# Substitutions in a minibinder directed at a Thermoprotei rubrerythrin domain protein

The target was a rubrerythrin diiron-binding domain-containing protein from Thermoprotei.

Target sequence: MGVNIQELRELIGKALEVEEKAVDSYLHAIRILKLQGIETEDLERIVKKVAIETLIHRELMKGVLKAYEEAVKKESEVSREIEELQPSARERAIIVKLLREHIVIESEMIDVYRRIAQEVPYFVLKELAEALAKNEERHHELLSQLVRKYEET

Starting binder sequence: SREGDAMTDEQFDARESELESVLEELELYERGERGSADPVIVSFALIAVRAARRDLAEVRRALRRARR

Predicted starting complex, target first:
Amino acid sequence: MGVNIQELRELIGKALEVEEKAVDSYLHAIRILKLQGIETEDLERIVKKVAIETLIHRELMKGVLKAYEEAVKKESEVSREIEELQPSARERAIIVKLLREHIVIESEMIDVYRRIAQEVPYFVLKELAEALAKNEERHHELLSQLVRKYEET
Amino acid sequence: SREGDAMTDEQFDARESELESVLEELELYERGERGSADPVIVSFALIAVRAARRDLAEVRRALRRARR
Repeated sequence: MGVNIQELRELIGKALEVEEKAVDSYLHAIRILKLQGIETEDLERIVKKVAIETLIHRELMKGVLKAYEEAVKKESEVSREIEELQPSARERAIIVKLLREHIVIESEMIDVYRRIAQEVPYFVLKELAEALAKNEERHHELLSQLVRKYEET
Repeated sequence: SREGDAMTDEQFDARESELESVLEELELYERGERGSADPVIVSFALIAVRAARRDLAEVRRALRRARR
């Protein structure tokens, strides 16, 4: 595996921890200001938004890391099964056709994510949709490379 | 904090420094300077950290306004 997933997981965990501790500090700050008789309505509105975004970050990263781990496990199993198979020229042609169909779907998904990014009202979700579009672009490139590789052999 | 003060400038600076350090490390992964990493994972992490930095600045400003 070319990815140092454990080191990256620890770094992401640190970022989430910093962010979550910050939210706790913001909530504490609001409590202190209220005890001092200071009006905090605007600050409360902002901190509520930040707390929600922080929860979204935690859940998204948890899901992404879990999905990645499962995908890598599945990919390794599939690669070994394919390596043990000796596909005929006809079977390779079918595989290329299926891959080309997926490349079209990947291109359509890129457009969908970019449209979502333009339409959603929350900044964090706009950034997420843009990141998902970049992810589909990466998948599109990888599939295109694989198709070229199969056609060359 | 100072005598029960809600987050001091020093505390905000410390949080900013922690986030900047993480951001710099994630950017090394993005540039390929720290080994190979899945660009999707790195992208989502960068989104979260950049949002956290922006939120920190926004809260800092709102806190200053409330104290005034």

All structures and changes in binding described here were computed, not measured.

## Val40Thr + Asp55Lys

In the binder's third helix, Val40 packed against target Asn135, while Asp55 touched target Val50 and lay near the like-charged Glu53. Were the binder to take on Val40Thr + Asp55Lys, the predicted result would be a large loss of binding, so the starting design remained the running best. Lys55 formed a salt bridge with target Glu19 and hydrogen bonds to Thr54 and His57, but Thr40 made no steady contact. Binder Ile41 and Leu63 also lost hydrophobic packing, which may have outweighed the polar gains.

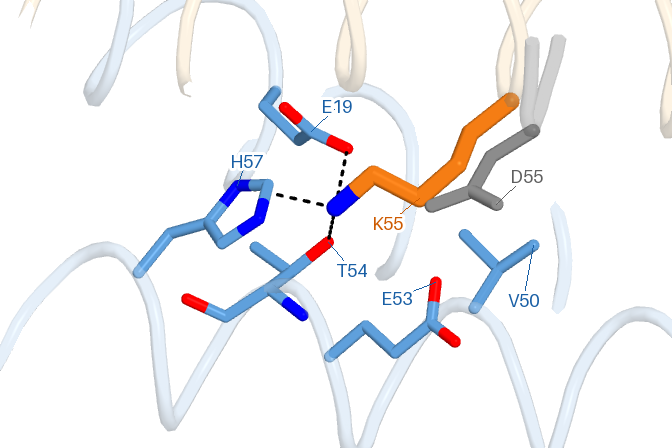
Asp55Lys near target Glu19, Val50, Glu53, Thr54 and His57, with the old side chain in gray, the new one in orange and target residues in blue. In every panel, a dashed line is a polar contact in that particular model; some don't hold up in repeat predictions, and the text doesn't count them.

## Pro39Lys + Ile41Gln

Early in the same helix, binder Pro39 had no steady partner, whereas Ile41 nestled among target Leu8, Val64, Leu65 and Tyr68. The model suggested that Pro39Lys + Ile41Gln would render the binder far less potent than the running best. Lys39 found no partner either, and Gln41 lost Leu65. A polar amide probably suited this hydrophobic patch poorly, although removing the proline may also have mattered.

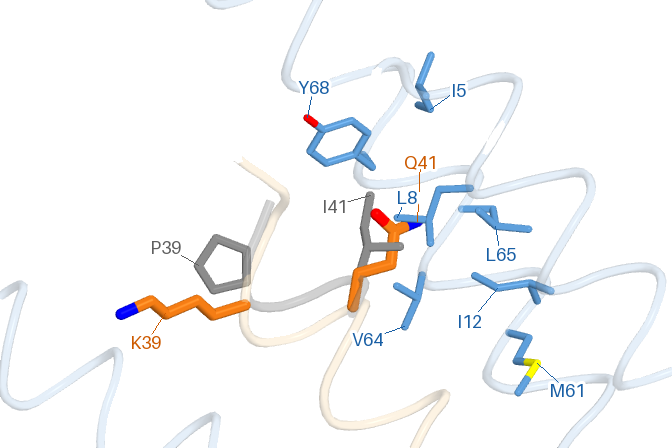
Pro39Lys + Ile41Gln, shown with target Leu8, Val64, Leu65 and Tyr68.

## Phe44Ala + Ala48Ile

Binder Phe44 contacted target Met61, Val64, Leu128 and Ala131, and Ala48, one turn along, contacted His57. Predicted affinity for the Phe44Ala + Ala48Ile variant went up, and it became the running best. Ala44 retained only Val64, while Ile48 reached His57, Leu60 and Met61. Shifting bulk along the helix may have seated it better, though neither substitution was tested alone.

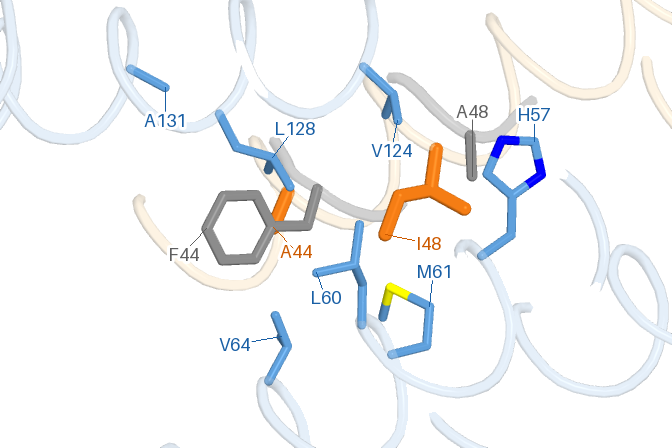
Phe44Ala + Ala48Ile among target His57, Leu60, Met61, Val64, Leu128 and Ala131.

## Leu19Val + Arg34Phe

Leu19, in the binder's second helix, rested on target Ala15 and Val18, and Arg34, in the following loop, formed a salt bridge with target Glu7. Taken as a pair, Leu19Val + Arg34Phe appeared binding-neutral in the prediction and was not retained. Val19 kept only Val18, and Phe34 had no stable contact, suggesting that the salt bridge was dispensable.

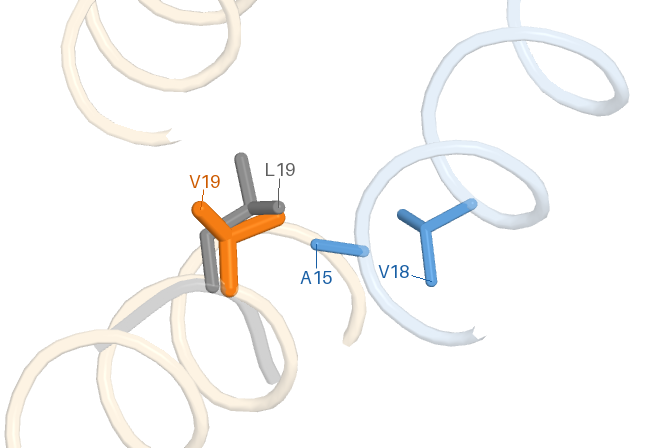
Leu19Val beside target Ala15 and Val18.

## Glu25Val + Leu63Arg

Binder Glu25 lay against target Leu11, and Leu63, late in the third helix, against target Leu43. The computed verdict on Glu25Val + Leu63Arg was strongly detrimental. The candidate could not be placed reliably on the target, so its contacts were unknown. A charge facing Leu43 was one plausible cause.

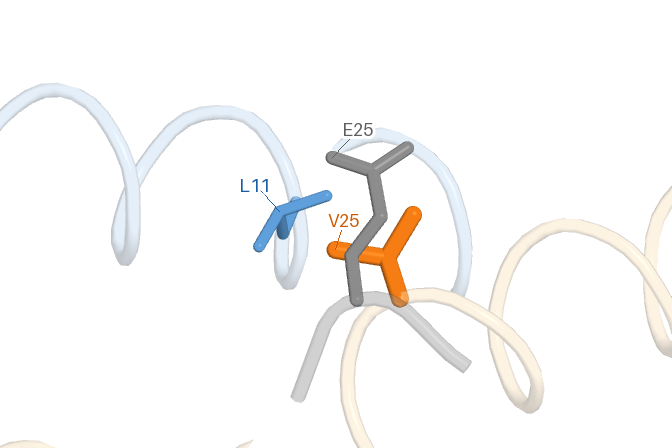
Glu25Val beside target Leu11, with the variant superimposed on the earlier design's pose.

## Ser36Glu + Ala45Pro

Binder Ser36, in a loop, made a backbone hydrogen bond with target Asn4, and Ala45, in the third helix, touched target Ile12. Adopting Ser36Glu + Ala45Pro would, by prediction, bring essentially no change in binding, and the running best stood. Glu36 bonded backbone to backbone with target Met1 and Val3, while Pro45 added Met61. Lost contacts at binder Tyr29 and Asp38 may have offset these gains.

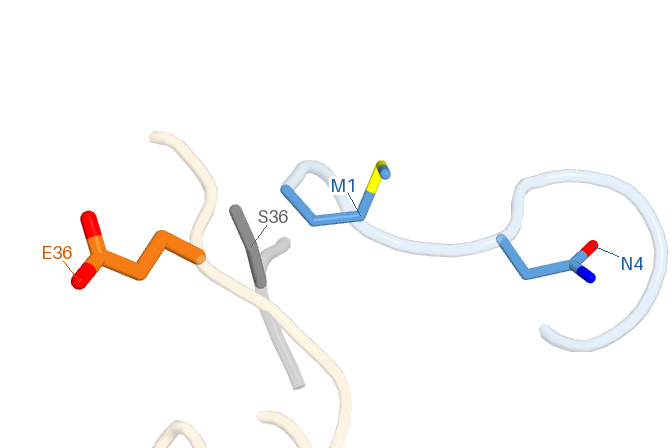
Ser36Glu near target Met1 and Asn4.

## Val59Ile + Ala66Ile

Binder Val59 fitted against target Tyr26, Val47 and Val50, while Ala66, near the C-terminus, only grazed target Leu33, Ile38, Glu39 and Leu43. Val59Ile + Ala66Ile was expected to leave the binder much less potent than the running best. Ile59 kept the same partners and Ile66 packed against Leu43, but binder Arg65 lost its salt bridge to target Asp42. The added bulk may have displaced this end of the helix.

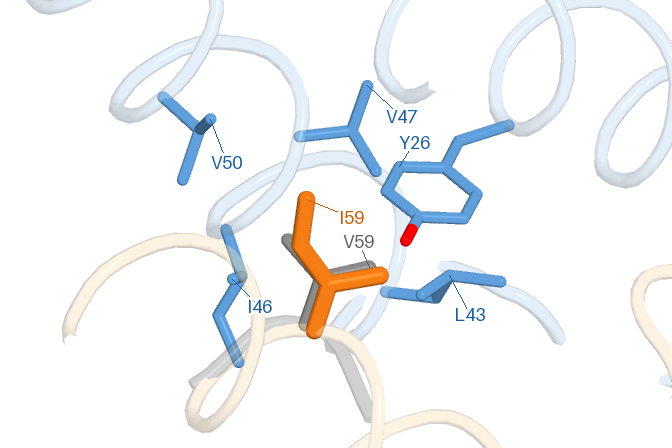
Val59Ile among target Tyr26, Leu43, Ile46, Val47 and Val50.

## Met7Leu + Asp38Pro

Both positions lay in binder loops, Met7 against target Ser25 and Tyr26, and Asp38 against target Tyr68. Predicted affinity rose for Met7Leu + Asp38Pro, which became the running best. Leu7 preserved the methionine's contacts, and Pro38 added target Val3 and Ile5. A rigid, nonpolar ring plausibly suited these neighbors better than a carboxylate, although the leucine could have contributed.

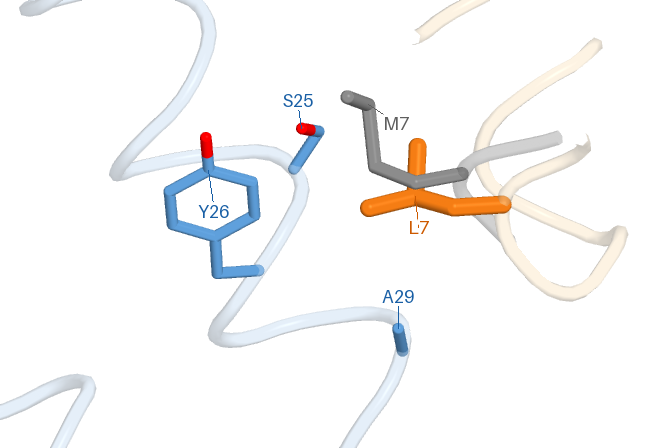
Met7Leu beside target Ser25, Tyr26 and Ala29.

## Val22Ile + Ala51Ser

Binder Val22, midway along the second helix, touched target Leu11, Lys14 and Ala15, and Ala51, in the third, touched target Val124. Together, Val22Ile + Ala51Ser appeared neutral for modelled binding and was set aside. Ile22 had the same neighbors, while Ser51 traded its packing for a hydrogen bond to target His57, apparently an even exchange.

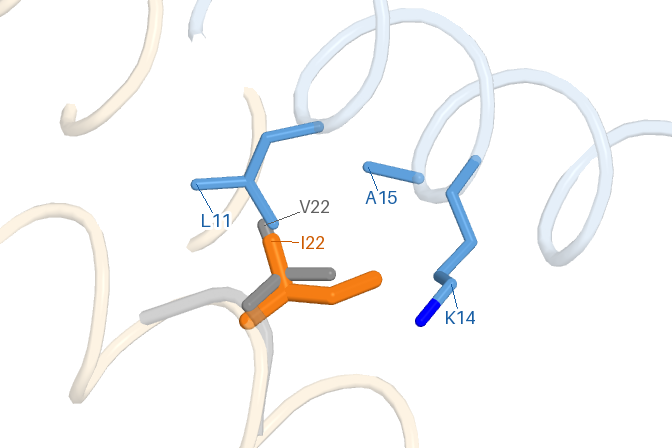
Val22Ile against target Leu11, Lys14 and Ala15.

## Ala62Asn + Leu63Val

Binder Ala62 and Leu63 both contacted target Leu43, and Ala62 also reached Ile46. In the calculation, Ala62Asn + Leu63Val proved severely detrimental. Asn62 held only Ile46, Val63 stayed on Leu43, and binder Val59 lost target Val47. A polar residue next to a shortened one probably covered this nonpolar surface less well.

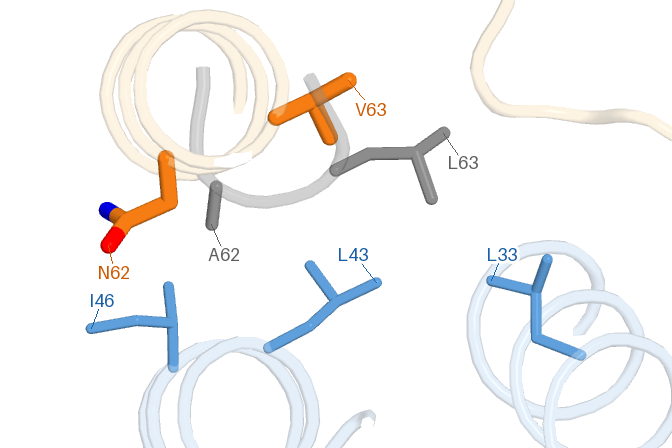
Ala62Asn + Leu63Val near target Leu33, Leu43 and Ile46.

## Arg15Ala + Ile48Val

Arg15, in the binder's second helix, lay along target Val18 and Ala22 and hydrogen-bonded to Ser25, while binder Ile48 contacted target His57 and Met61. Were the binder to acquire Arg15Ala + Ile48Val, predicted binding would hardly change, and neither was kept. Ala15 only brushed Val18, but Val48 retained both partners. The arginine's contacts thus seemed expendable, and a smaller branched residue adequate at 48.

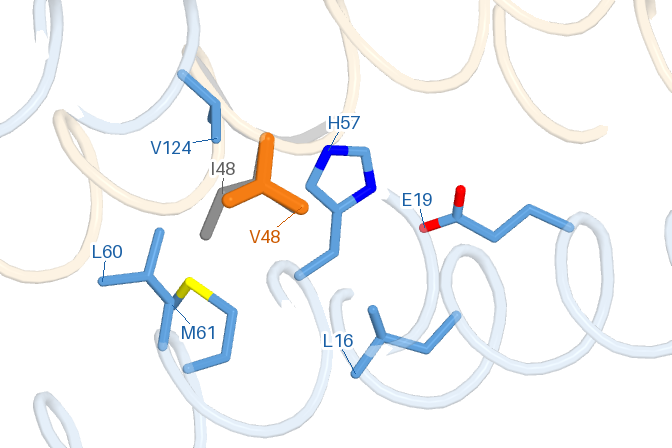
Ile48Val with target His57, Leu60 and Met61.

## Leu7Pro + Arg15Thr

Binder Leu7 rested on target Ser25 and Tyr26, and Arg15 also engaged Ser25, along with Val18 and Ala22. Leu7Pro + Arg15Thr was predicted to make the binder less potent than the running best. Pro7 exchanged Tyr26 for Ala29, and Thr15 made only glancing contact. Since alanine had been tolerated at 15, proline was the likelier cause, though threonine's own effect was not isolated.

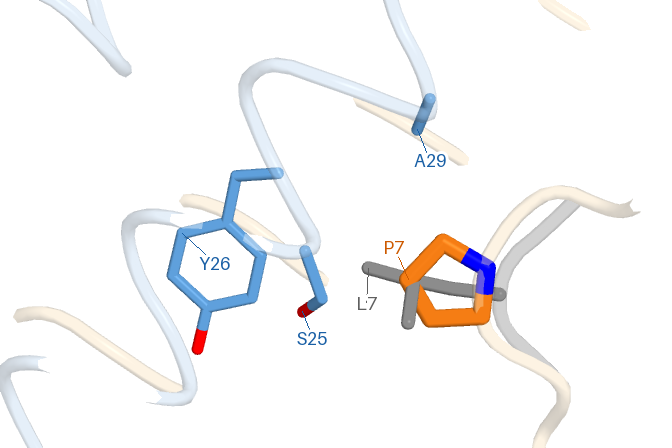
Leu7Pro beside target Ser25, Tyr26 and Ala29.

## Val40Thr + Ala66Tyr

At opposite ends of the binder's third helix, Val40 skimmed target Val64 and Tyr68, and Ala66 skimmed target Ile38 and Glu39. Predicted affinity for the Val40Thr + Ala66Tyr variant went down. Thr40 hydrogen-bonded to target Asn135 and Tyr66 met Leu43, but binder Val59 lost Val47 and Ala62 lost Leu43. Bulk at 66 may again have disturbed neighboring packing, although Val40Thr had also featured in an earlier loss.

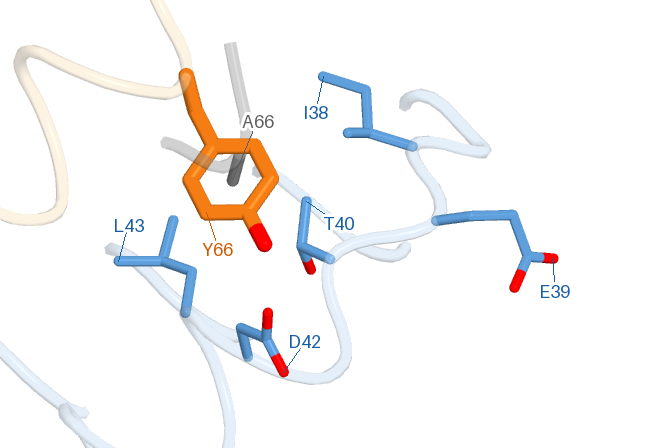
Ala66Tyr near target Ile38, Glu39, Thr40, Asp42 and Leu43.

## Glu20Ala + Val22Ile + Leu63Tyr

Binder Glu20 had no steady contact, Val22 touched target Leu11, Lys14 and Ala15, and Leu63 touched target Leu43. As a set, Glu20Ala + Val22Ile + Leu63Tyr appeared to favor binding in the model and became the running best. Contacts at 20 and 22 were unchanged, but Tyr63 spanned target Leu33 and Leu43, and binder Arg67 also reached Leu33. The aromatic ring's wider coverage offered the simplest explanation, though its share was not isolated.

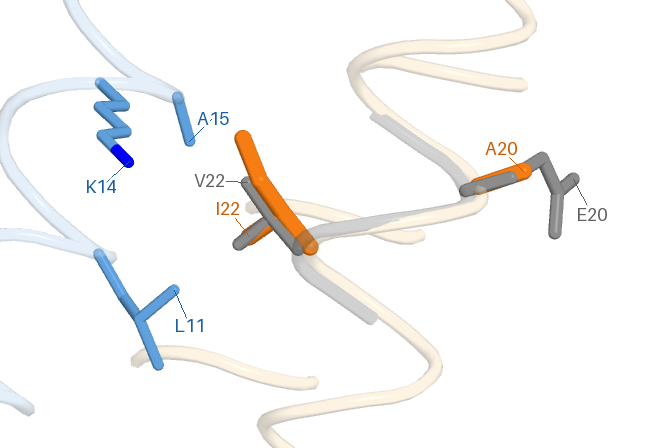
Glu20Ala + Val22Ile, shown with target Leu11, Lys14 and Ala15.

## Ile41Val + Ile48Pro + Glu58Asp

Along the binder's third helix, Ile41 contacted target Leu8, Leu65 and Tyr68, and Ile48 contacted His57 and Met61. Binder Glu58 lay on target Ile46 and formed a salt bridge with Lys49. The computation judged Ile41Val + Ile48Pro + Glu58Asp detrimental. Val41 kept only Tyr68, and Asp58 scarcely reached Ile46, with the Lys49 bridge passing to binder Asp55. Pro48 retained its partners but may have strained the helix, and the shorter side chains probably cost packing.

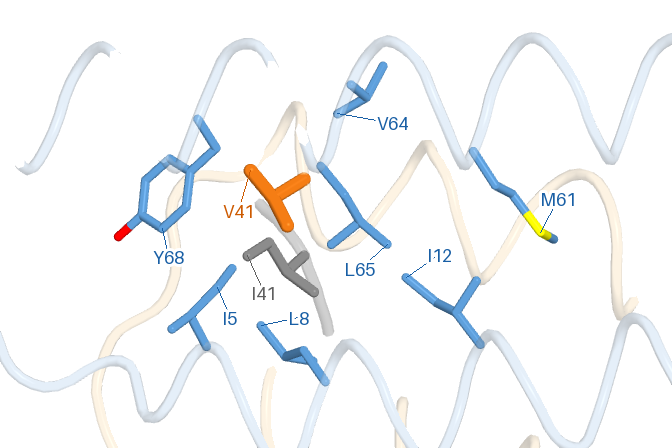
Ile41Val among target Leu8, Val64, Leu65 and Tyr68.

## Ala45Trp + Ala66His

Binder Ala45 sat against target Ile12, and Ala66 lightly touched target Ile38 and Glu39. With Ala45Trp + Ala66His, the expected result would be a loss of binding. Trp45 spread over target Leu8, Ile12, Val64 and Leu65, while His66 touched Thr40 and hydrogen-bonded to the Glu39 backbone. However, binder Tyr29, Pro38 and Ala44 each lost a contact, suggesting that the larger side chains crowded the interface.

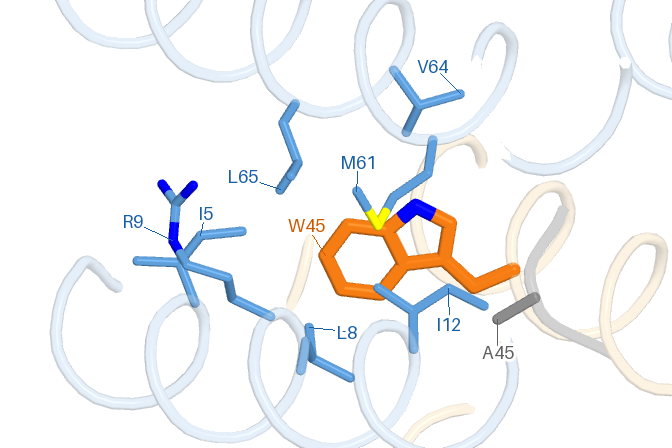
Ala45Trp among target Leu8, Ile12, Val64 and Leu65.

## Glu3Arg + Ile22Tyr

Glu3, in the binder's first helix, had no stable partner, and binder Ile22 contacted target Leu11, Lys14 and Ala15. Glu3Arg + Ile22Tyr was predicted to leave the binder about as potent as the running best, which was kept. Arg3 remained unengaged and Tyr22 met the same residues, so position 22 seemed open enough to accept a ring without profiting from it.

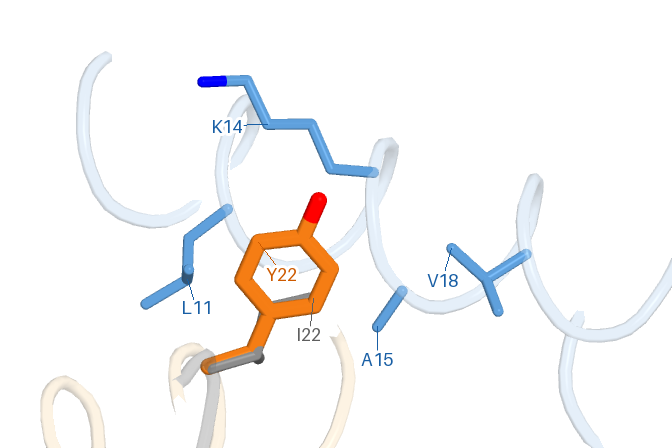
Ile22Tyr against target Leu11, Lys14, Ala15 and Val18.

## Ala6Leu + Arg34Lys + Val49Gln

In the binder, first-helix Ala6 touched target Ala29 and Ile32, Arg34 paired with target Glu7, and third-helix Val49 grazed target Ala15. Predicted affinity fell for Ala6Leu + Arg34Lys + Val49Gln. Leu6 and Lys34 preserved their predecessors' interactions, and Gln49 packed against Ala15. Small contacts were both gained and lost elsewhere, and they did not clearly explain the decline.

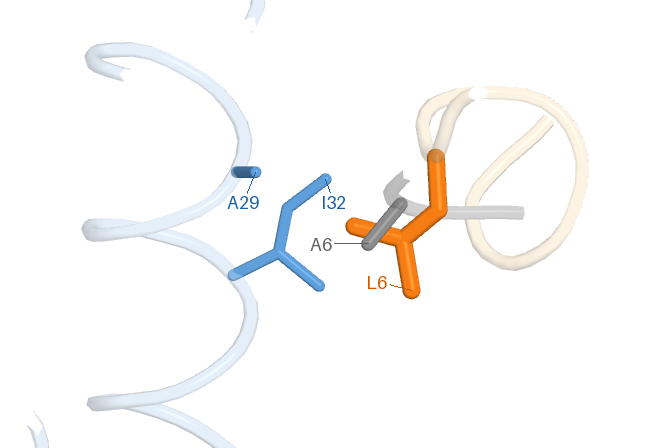
Ala6Leu beside target Ala29 and Ile32.

## The resulting design and the target's preferences

The best design carried Met7Leu + Glu20Ala + Val22Ile + Asp38Pro + Phe44Ala + Ala48Ile + Leu63Tyr. It was predicted to bind far better than the starting design, with a confidently modelled interface.

Final binder sequence: SREGDALTDEQFDARESELASILEELELYERGERGSAPPVIVSAALIIVRAARRDLAEVRRAYRRARR

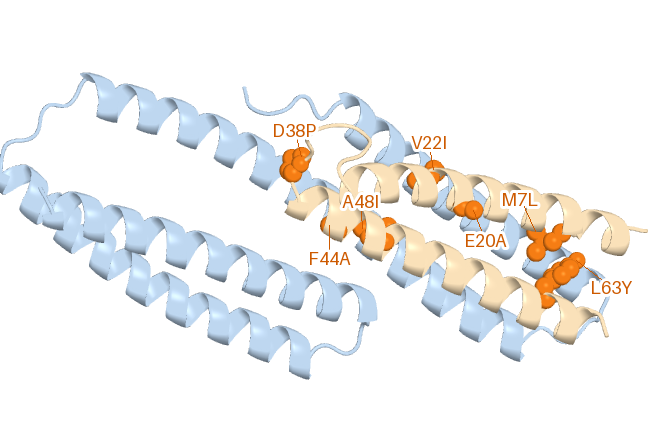
The final complex, with the target in pale blue, the binder in pale orange and side chains that differ from the start as orange spheres.

Because substitutions were made in groups, the preferences at individual positions were inferences. The predictions favored hydrophobic packing along the binder's third helix and the loop before it. This meant proline at 38 and isoleucine at 41 against the patch around target Tyr68, alanine at 44, and isoleucine or valine at 48 against target His57 and Met61. Further along, they favored valine at 59 and alanine at 62, with tyrosine at 63 covering target Leu33 and Leu43. Leucine at binder position 7 suited target Tyr26. Binder positions 15, 19, 22 and 34 appeared more forgiving.

The predictions disfavored candidates with polar or shorter residues at binder position 41, asparagine at 62, arginine or valine at 63, threonine at 40, proline at 7 or 48, tryptophan at 45, or any of the larger residues tried at 66. New salt bridges and hydrogen bonds, including those of Lys55, did not rescue candidates that had lost packing. Overall, the models favored nonpolar side chains sized to fill the target's surface without displacing their neighbors.